# Fitting a nanobody to a charged surface on a DUF3850 domain

A surface rich in charged and polar groups poses a hard problem for a binder. Water already satisfies those groups, so covering them pays only if the binder supplies good replacement partners or buries nonpolar surface alongside. The target here, a DUF3850 domain-containing protein from Gammaproteobacteria, presented such a surface, and the binder was a 125-residue nanobody.

Target sequence: MVKQLNNRETTHKLKILPKHFRDVVSGNKKFEVRYNDRDYHVNDILILQEWNDEKSLFTGNFIRVCVTHILDDEKYLQKGYVILSIARVLNLTRDKATVAKENERDQ

Starting nanobody: EVQLLESGGGLVQPGGSLRLSCAASGRTSRTAVMGWFRQAPGKGREFVATIILRSGRTYYGDSVKGRFTISRDNSKNTAYLQMNSLRAEDTAVYYCAASETVSDGNRYEEDYDYWGQGTQVTVSS

The two are predicted to dock like this:
Amino acid sequence: MVKQLNNRETTHKLKILPKHFRDVVSGNKKFEVRYNDRDYHVNDILILQEWNDEKSLFTGNFIRVCVTHILDDEKYLQKGYVILSIARVLNLTRDKATVAKENERDQ
Amino acid sequence: EVQLLESGGGLVQPGGSLRLSCAASGRTSRTAVMGWFRQAPGKGREFVATIILRSGRTYYGDSVKGRFTISRDNSKNTAYLQMNSLRAEDTAVYYCAASETVSDGNRYEEDYDYWGQGTQVTVSS
């Protein structure tokens, strides 16, 4: 068994607005447009954390999705932006204490 | 479990340089991010720098940008903080931190799963 793995999947936490969160959860939205400050790769996991921008608060809802494809072509996209194709993995809710602490830091 | 051990702290004159090291041990294969925080007496922990281990992409706190450089050597499971042009206000205990998850710059304490015990840096005449 190889103990050192060279291309391990990375997990990324990302804010997502409630409308887009609902669209991902429903299966209607199968992509994310993101500025690539995270070094996204195929097979990475995104934890999309529902964020209420008007109240500047995490709601406590999130969904895990897997990146299945990346469009990274400045011919079609603004510089630095990528489109991430996503497939649902799991929809989880975070505990209230953790959400409260995260919300405090964003004030 | 991941254990982090800082080294390289000490006493240095203003304008001087130090290089901190943070060696990670244990189950390090899932570690995605390493970073540095600092805590001056009577203050909360302040974000200093973070590095995404896979890509080498870095982020810095405003107070150290241009003076400090974070780097890593993945073969040694070690992150480094090169501190140049040191000032009295850089005096603090410096803590290494590690996370399995990339977030928005990983600039908050709660973004990190593992912490070292700290190493003292003192900048004084």
């Amino acid at each position: 068994m190889v103990k050192q793995l060279n291309n391990r999947e990375t997990t990324h936490k990302l804010k997502i607005l409630p409308k887009h969160f609902r669209d991902v959860v429903s299966g209607n939205k199968k992509f994310e447009v993101r500025y690539n400050d995270r070094d996204y790769h195929v097979n990475d996991i995104l934890i999309l954390q529902e964020w209420n921008d008007e109240k500047s608060l995490f709601t406590g809802n999130f969904i895990r999705v897997c990146v299945t494809h990346i469009l990274d072509d400045e011919k079609y996209l603004q510089k630095g932006y990528v489109i991430l194709s996503i497939a649902r993995v799991l929809n989880l809710t975070r505990d209230k204490a953790t959400v409260a602490k995260e919300n405090e830091r964003d004030q | 479990e991941v254990q982090l051990l800082e080294s390289g702290g000490g006493l240095v004159q203003p304008g001087g340089s130090l290089r901190l090291s943070c060696a990670a041990s244990g189950r390090t294969s899932r570690t995605a991010v390493m970073g540095w925080f600092r805590q001056a007496p009577g203050k909360g922990r302040e974000f200093v720098a973070t590095i995404i281990l896979r890509s080498g992409r870095t982020y810095y706190g405003d107070s150290v940008k241009g003076r400090f450089t974070i780097s890593r050597d993945n073969s040694k499971n070690t992150a480094y903080l090169q501190m140049n042009s040191l000032r009295a206000e850089d005096t603090a205990v410096y803590y290494c931190a590690a996370s399995e998850t990339v977030s928005d710059g990983n600039r908050y304490e709660e973004d990190y799963d593992y912490w070292g015990q700290g190493t003292q840096v003192t900048v004084s005449s």

All structures and outcomes below are a structural model's predictions, plausible but never checked by experiment. Residues are numbered sequentially along each chain, without an antibody numbering scheme. Each mutant was built on, and compared with, the best design so far, called the working design.

## The target's strand and N-terminal loop

The first swap was threonine 101 to isoleucine in the binder's CDR3, where the threonine lay against the target's strand residues Thr11 and Lys13. The mutant was predicted to perform better than the starting design and became the working design. Isoleucine kept the same neighbours. It probably preserved threonine's strand-friendly branching while offering more nonpolar surface to the Thr11 methyl group and the Lys13 carbon chain.

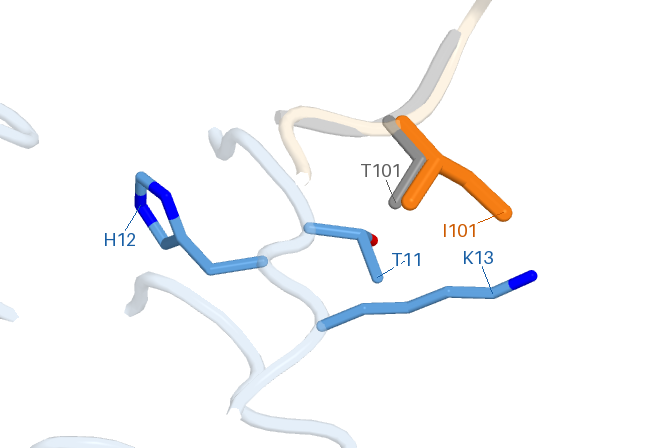
Threonine 101 to isoleucine, with the old side chain in gray, the new one in orange and target Thr11, His12 and Lys13 in blue. Here and below, any dashes link polar atoms that lie close in one sampled model; the text goes by what most predictions agree on, which may be fewer bonds.

Next came serine 29 to alanine, arginine 30 to tyrosine and threonine 31 to valine, all in CDR1. The serine grazed target Asn7, and the others had no lasting contact. The computed effect was neutral, and the mutant was set aside. Tyr30 rested on target Arg8, but Ala29 only brushed Arg8 and Val31 only brushed target Leu5, perhaps too loose a fit to matter.

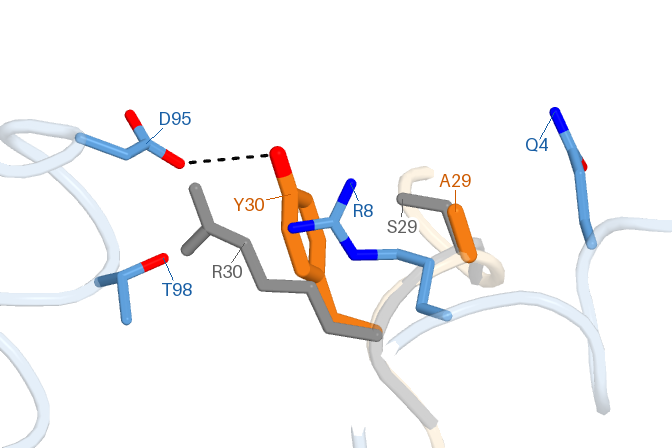
Serine 29 to alanine and arginine 30 to tyrosine near target Gln4 and Arg8, with the old binder laid onto the new pose.

Arginine 30 to tyrosine and threonine 31 to valine were then combined with isoleucine 52 to asparagine in CDR2. None of the old residues held the target steadily. Together the swaps improved predicted binding, and all were carried forward. Tyr30 lay against target Arg8 and hydrogen-bonded to it, Val31 met Leu5 and bonded through its backbone to Asn6, and Asn52 just reached Arg38.

Binder residues 28 and 29 also formed backbone hydrogen bonds with target Asn6 and Asn7, while CDR2 gave up some contacts with Asp37 and Asp39. Pairing CDR1 with the N-terminal loop plausibly drove the gain, though no single swap could be credited.

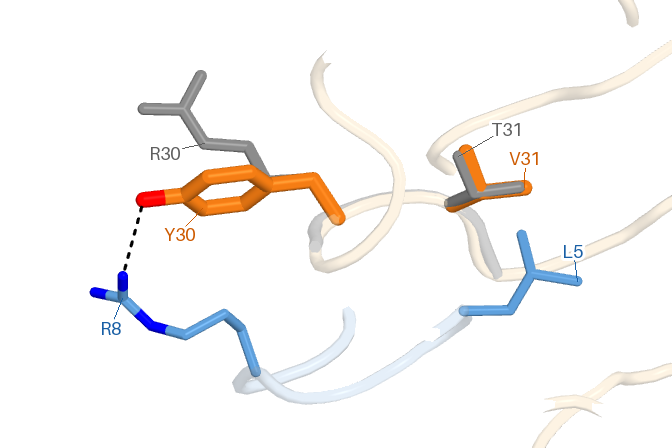
Threonine 31 to valine and arginine 30 to tyrosine beside target Leu5 and Arg8, with the old binder laid onto the new pose.

## The helix, the polar patch and the strand

Tyrosine 108 to leucine altered a CDR3 residue that leaned on Arg105 in the target's helix. The complex was modelled to bind about as tightly as the working design, which stayed unchanged. Leucine found no steady partner, while binder Asp104 gained a salt bridge to target Lys15. Either the tyrosine contributed little or the new ion pair made up for it.

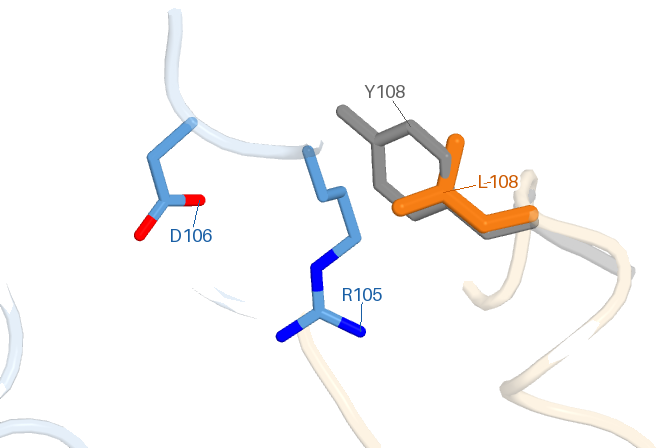
Tyrosine 108 to leucine near target Arg105 and Asp106.

Another mutant combined threonine 28 to serine, tyrosine 30 to leucine and arginine 54 to leucine. Thr28 had touched target Leu5 and Asn6, and Tyr30 had held Arg8. Arg54, in CDR2, had formed a salt bridge with target Asp44, hydrogen-bonded to Asn6, Thr10 and the Asp39 backbone, and rested against Asp39 and His41.

Set against the working design, predicted binding was far inferior, and the mutant was dropped. It could not be placed reliably on the target. Leucine cannot reproduce arginine's charge or side-chain hydrogen bonds, making position 54 a likely culprit, but the CDR1 swaps may have contributed.

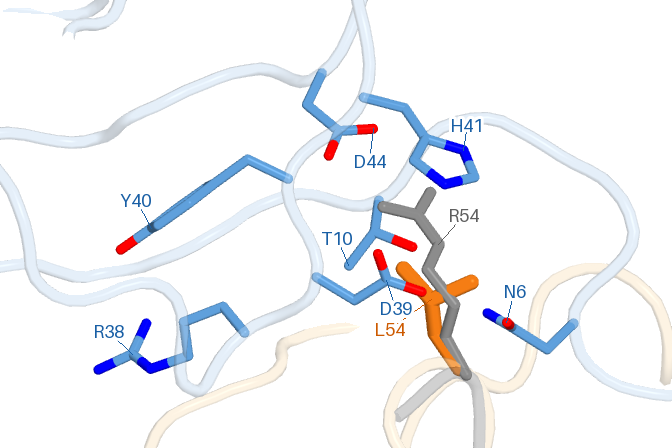
Arginine 54 to leucine among target Thr10, Asp39, His41 and Asp44, with the mutant laid onto the earlier pose.

Leucine 53 to isoleucine, arginine 54 to serine and serine 103 to glycine followed. Leu53 had covered target Leu5 and Asn6, Arg54 had held its polar network, and Ser103 had touched Lys13. Introducing them brought a steep decline in predicted binding, and they were discarded. Again no trustworthy binding arrangement emerged. Serine is uncharged and presumably too short to reach Asp44. Both collapses involved losing Arg54, which suggested an anchor, although it was never changed alone.

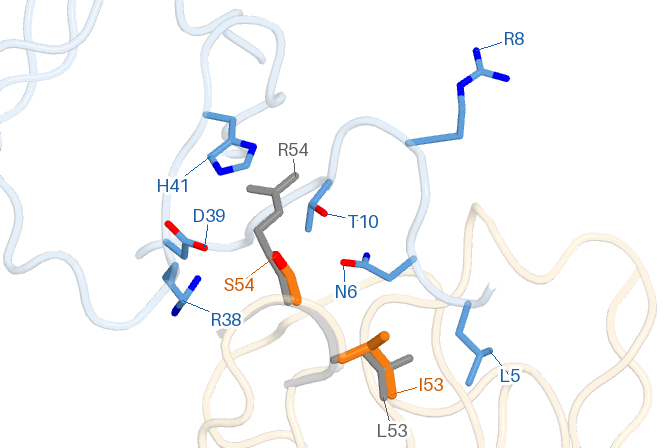
Arginine 54 to serine and leucine 53 to isoleucine near target Leu5, Asn6, Thr10 and Asp39, with the mutant laid onto the earlier pose.

Valine 102 to isoleucine added one carbon to a CDR3 residue that paired its backbone with target Thr11 and Lys13 and fitted against His12 and Arg38. The mutant was predicted to perform far worse than the working design and was not kept. The backbone pairing survived, but the side chain traded His12 for Thr10, and binder residues 28 and 29 lost contacts with the N-terminal loop. The extra bulk may have shifted the binder enough to loosen CDR1.

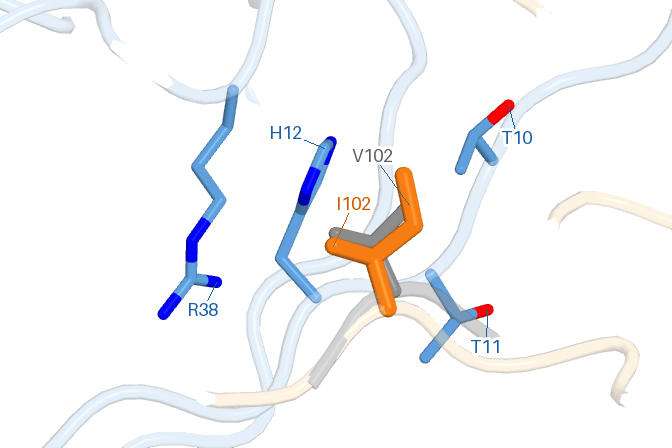
Valine 102 to isoleucine beside target Thr10, Thr11, His12 and Arg38.

## Across the loops and the helix

The next mutant carried threonine 28 to serine, valine 31 to isoleucine and tyrosine 59 to phenylalanine. Thr28 and Val31 both engaged target Leu5 and Asn6, whereas Tyr59 in CDR2 had no stable contact. The modelled effect on binding was neutral, so the working design stood.

None of the new residues held the target, and binder Ser29 and Met34 also lost contacts with the N-terminal loop. Binder Arg54 gained a hydrogen bond to the Arg8 backbone, and Asp104 paired with target Lys15. These changes did not clearly explain why so much loss cost so little.

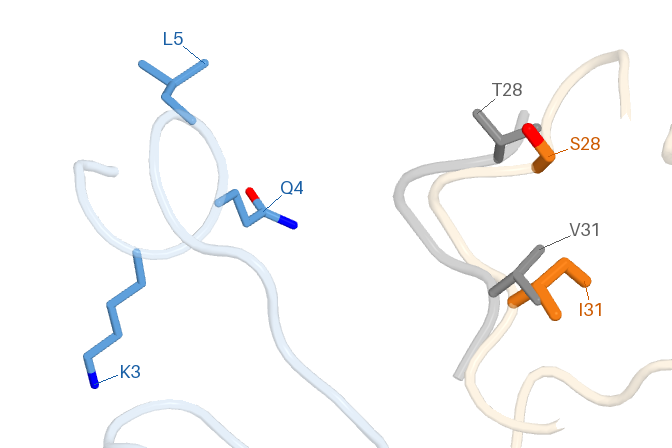
Threonine 28 to serine and valine 31 to isoleucine near target Lys3, Gln4 and Leu5.

Aspartate 111 to tryptophan replaced a CDR3 residue that formed a salt bridge with target Arg105. The swap impaired predicted binding and was rejected. Tryptophan spread over the target's Thr98, Glu102 and Arg105. Elsewhere, binder Asp104 paired with target Arg38 and binder Arg54 lost its backbone bond to Asn6. A bulky ring probably suited this charged surface less well than a small acid did.

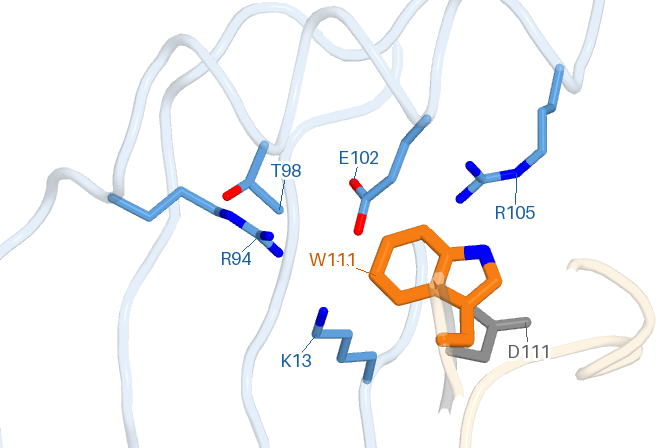
Aspartate 111 to tryptophan near target Thr98, Glu102 and Arg105.

Tyrosine 108 to lysine put a positive charge where the ring had rested on target Arg105. The complex was expected to bind about as tightly as the working design, and the swap was left behind. Lysine made no lasting contact, binder Asp111 lost its bridge to Arg105, and Asp104 gained one to target Lys15. Exposed ion pairs here may have been partly interchangeable, so the tryptophan's penalty likely involved more than a missing bridge.

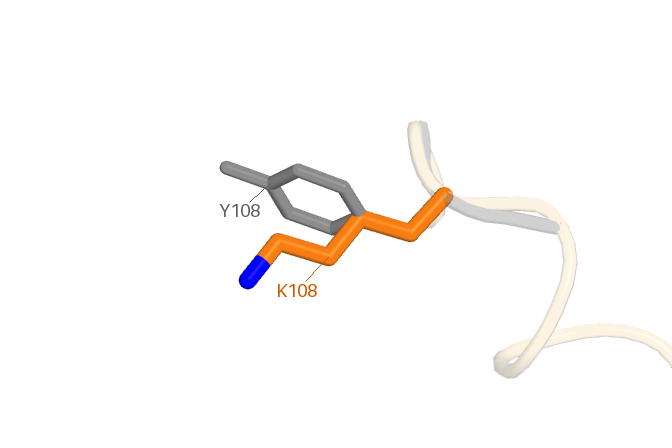
Tyrosine 108 to lysine, with the old binder laid onto the new pose and no target residue close enough to draw.

Serine 55 to threonine changed a CDR2 residue that only skimmed target Asp37, Arg38 and Asp39. Its computed binding was superior, and it became the working design. Threonine settled against Arg38, which also gained a salt bridge from binder Asp104, and Ser29 added a backbone bond to target Asn6. The added methyl group probably firmed up a loose contact without sacrificing the hydroxyl.

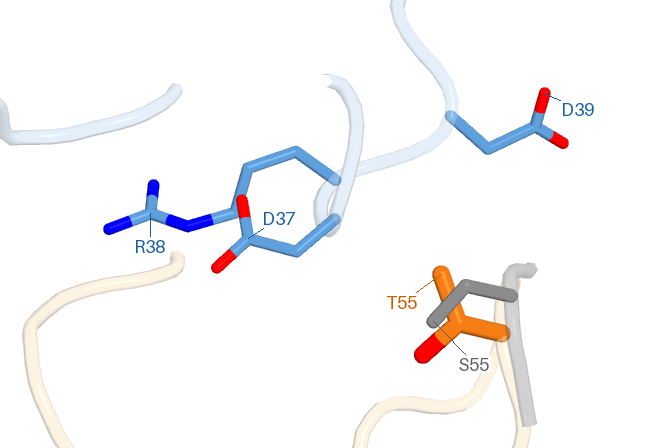
Serine 55 to threonine beside target Asp37, Arg38 and Asp39.

## CDR1 and the flank of CDR3

Threonine 28 to arginine lengthened a side chain that sat on target Leu5, in a residue whose backbone paired with Asn6. The result was a decline in predicted binding, and threonine stayed. Arginine found no stable partner, and neighbouring Ser29 lost its backbone bonds to target Asn6, Asn7 and Arg8, although binder Arg54 gained one to the Arg8 backbone. A long cation may have fitted poorly beside this already basic loop.

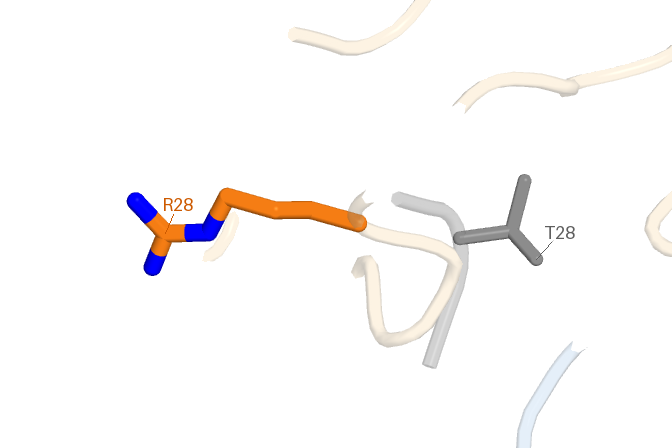
Threonine 28 to arginine, with the old binder laid onto the new pose and no target residue near enough to draw.

Arginine 107 to lysine involved a CDR3 residue with no steady hold on the target. The mutant was predicted to perform on par with the working design and was not adopted. Lysine likewise stayed free, while binder Tyr108 gained a hydrogen bond to the Arg105 backbone. Exchanging one unengaged cation for another apparently mattered little.

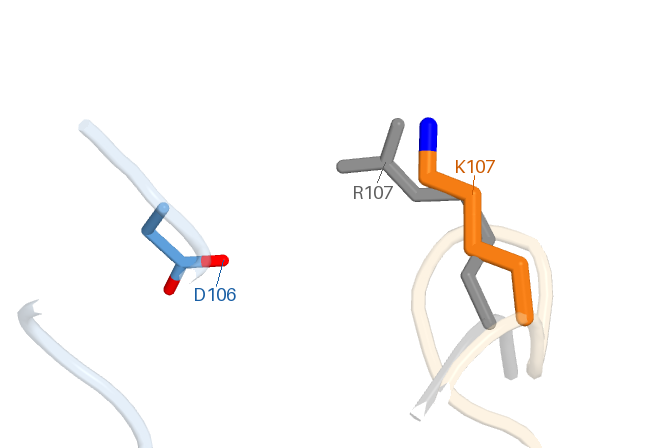
Arginine 107 to lysine near target Asp106.

Tyrosine 108 to arginine was made in a working design whose tyrosine no longer touched the target consistently. The computed effect was neutral, and tyrosine remained. Arginine merely grazed target Asp106. With leucine, lysine and arginine all tolerated, position 108 looked peripheral.

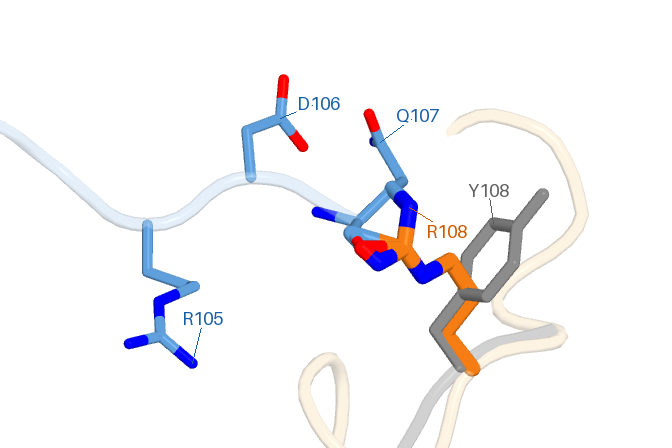
Tyrosine 108 to arginine near target Arg105, Asp106 and Gln107.

Threonine 28 to leucine offered a larger, nonpolar side chain where threonine met target Leu5 and paired with Asn6. It weakened predicted binding and was dropped. Leucine still touched Leu5, but the backbone bonds of residues 28 and 29 vanished, and Arg54 again bonded to the Arg8 backbone. Since leucine and arginine both hurt, size seemed a likelier cause than charge. Broken pairing was not the whole explanation, because the serine-containing mutant that scored evenly had lost it too.

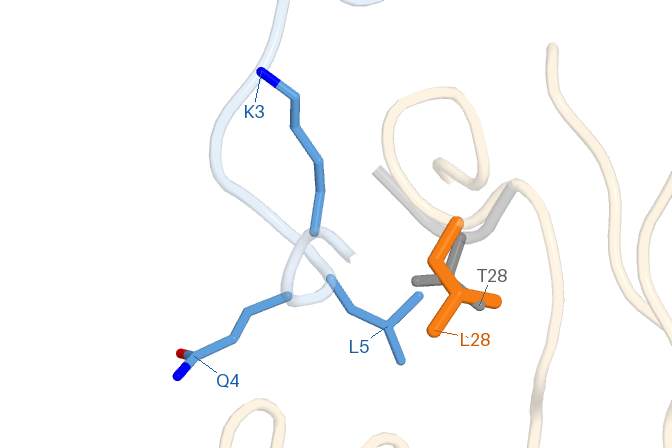
Threonine 28 to leucine beside target Lys3, Gln4 and Leu5.

Serine 29 to proline altered a residue that touched target Asn7 and paired its backbone with Asn6, Asn7 and Arg8. The complex was predicted to bind more tightly than the working design, and the swap was kept. Proline, which lacks an amide hydrogen, gave up the Asn6 bond but retained those to Asn7 and Arg8. It nestled against Lys3, Asn7 and Arg8, and framework Asn77 gained contact with target Gln4. The ring probably stiffened CDR1 in a suitable shape while adding packing surface.

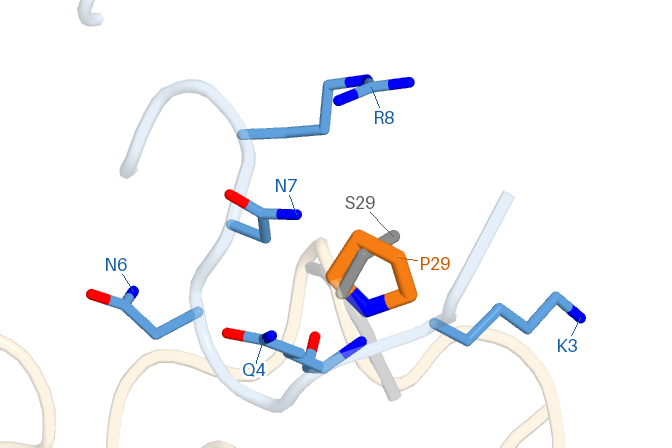
Serine 29 to proline among target Lys3, Asn6, Asn7 and Arg8.

## The interface as a whole

The proline mutant was the best design overall, with a confidently modelled interface and far better predicted binding than the start. It had acquired Pro29, Tyr30, Val31, Asn52, Thr55 and Ile101.

Final nanobody: EVQLLESGGGLVQPGGSLRLSCAASGRTPYVAVMGWFRQAPGKGREFVATINLRTGRTYYGDSVKGRFTISRDNSKNTAYLQMNSLRAEDTAVYYCAASEIVSDGNRYEEDYDYWGQGTQVTVSS

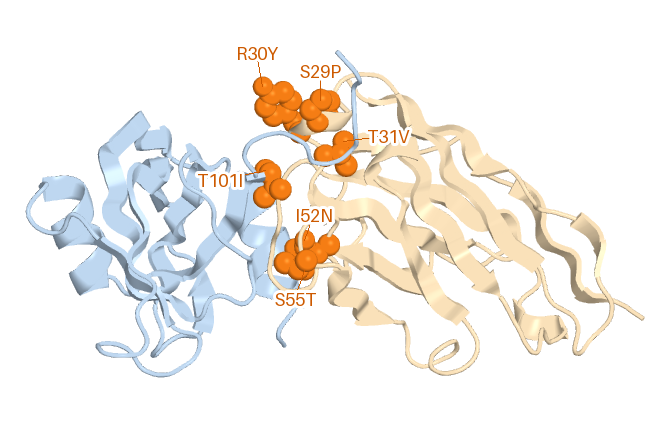
The final complex, with the target in pale blue, the binder in pale orange and side chains that differ from the start as orange spheres.

The predictions favored a binder that paired its backbone with both the target's N-terminal loop and its strand. Along the loop, they favored compact threonine at binder position 28 and proline at 29, with Tyr30 on target Arg8. Binder Val31, Met34 and Leu53 gave target Leu5 nonpolar company, and framework Asn74 and Asn77 hydrogen-bonded to its backbone. Along the strand, they favored isoleucine at 101 and valine at 102.

In CDR2, the models supported keeping arginine at 54 for target Thr10, Asp39 and Asp44, with threonine at 55 against Arg38. At the helix, binder Glu110 and Asp111 supplied acids for target Arg105, while position 108 tolerated varied side chains and 107 accepted either cation. The changes to avoid, on these predictions, were larger side chains at 28 or 102, tryptophan at 111, and combinations that removed Arg54.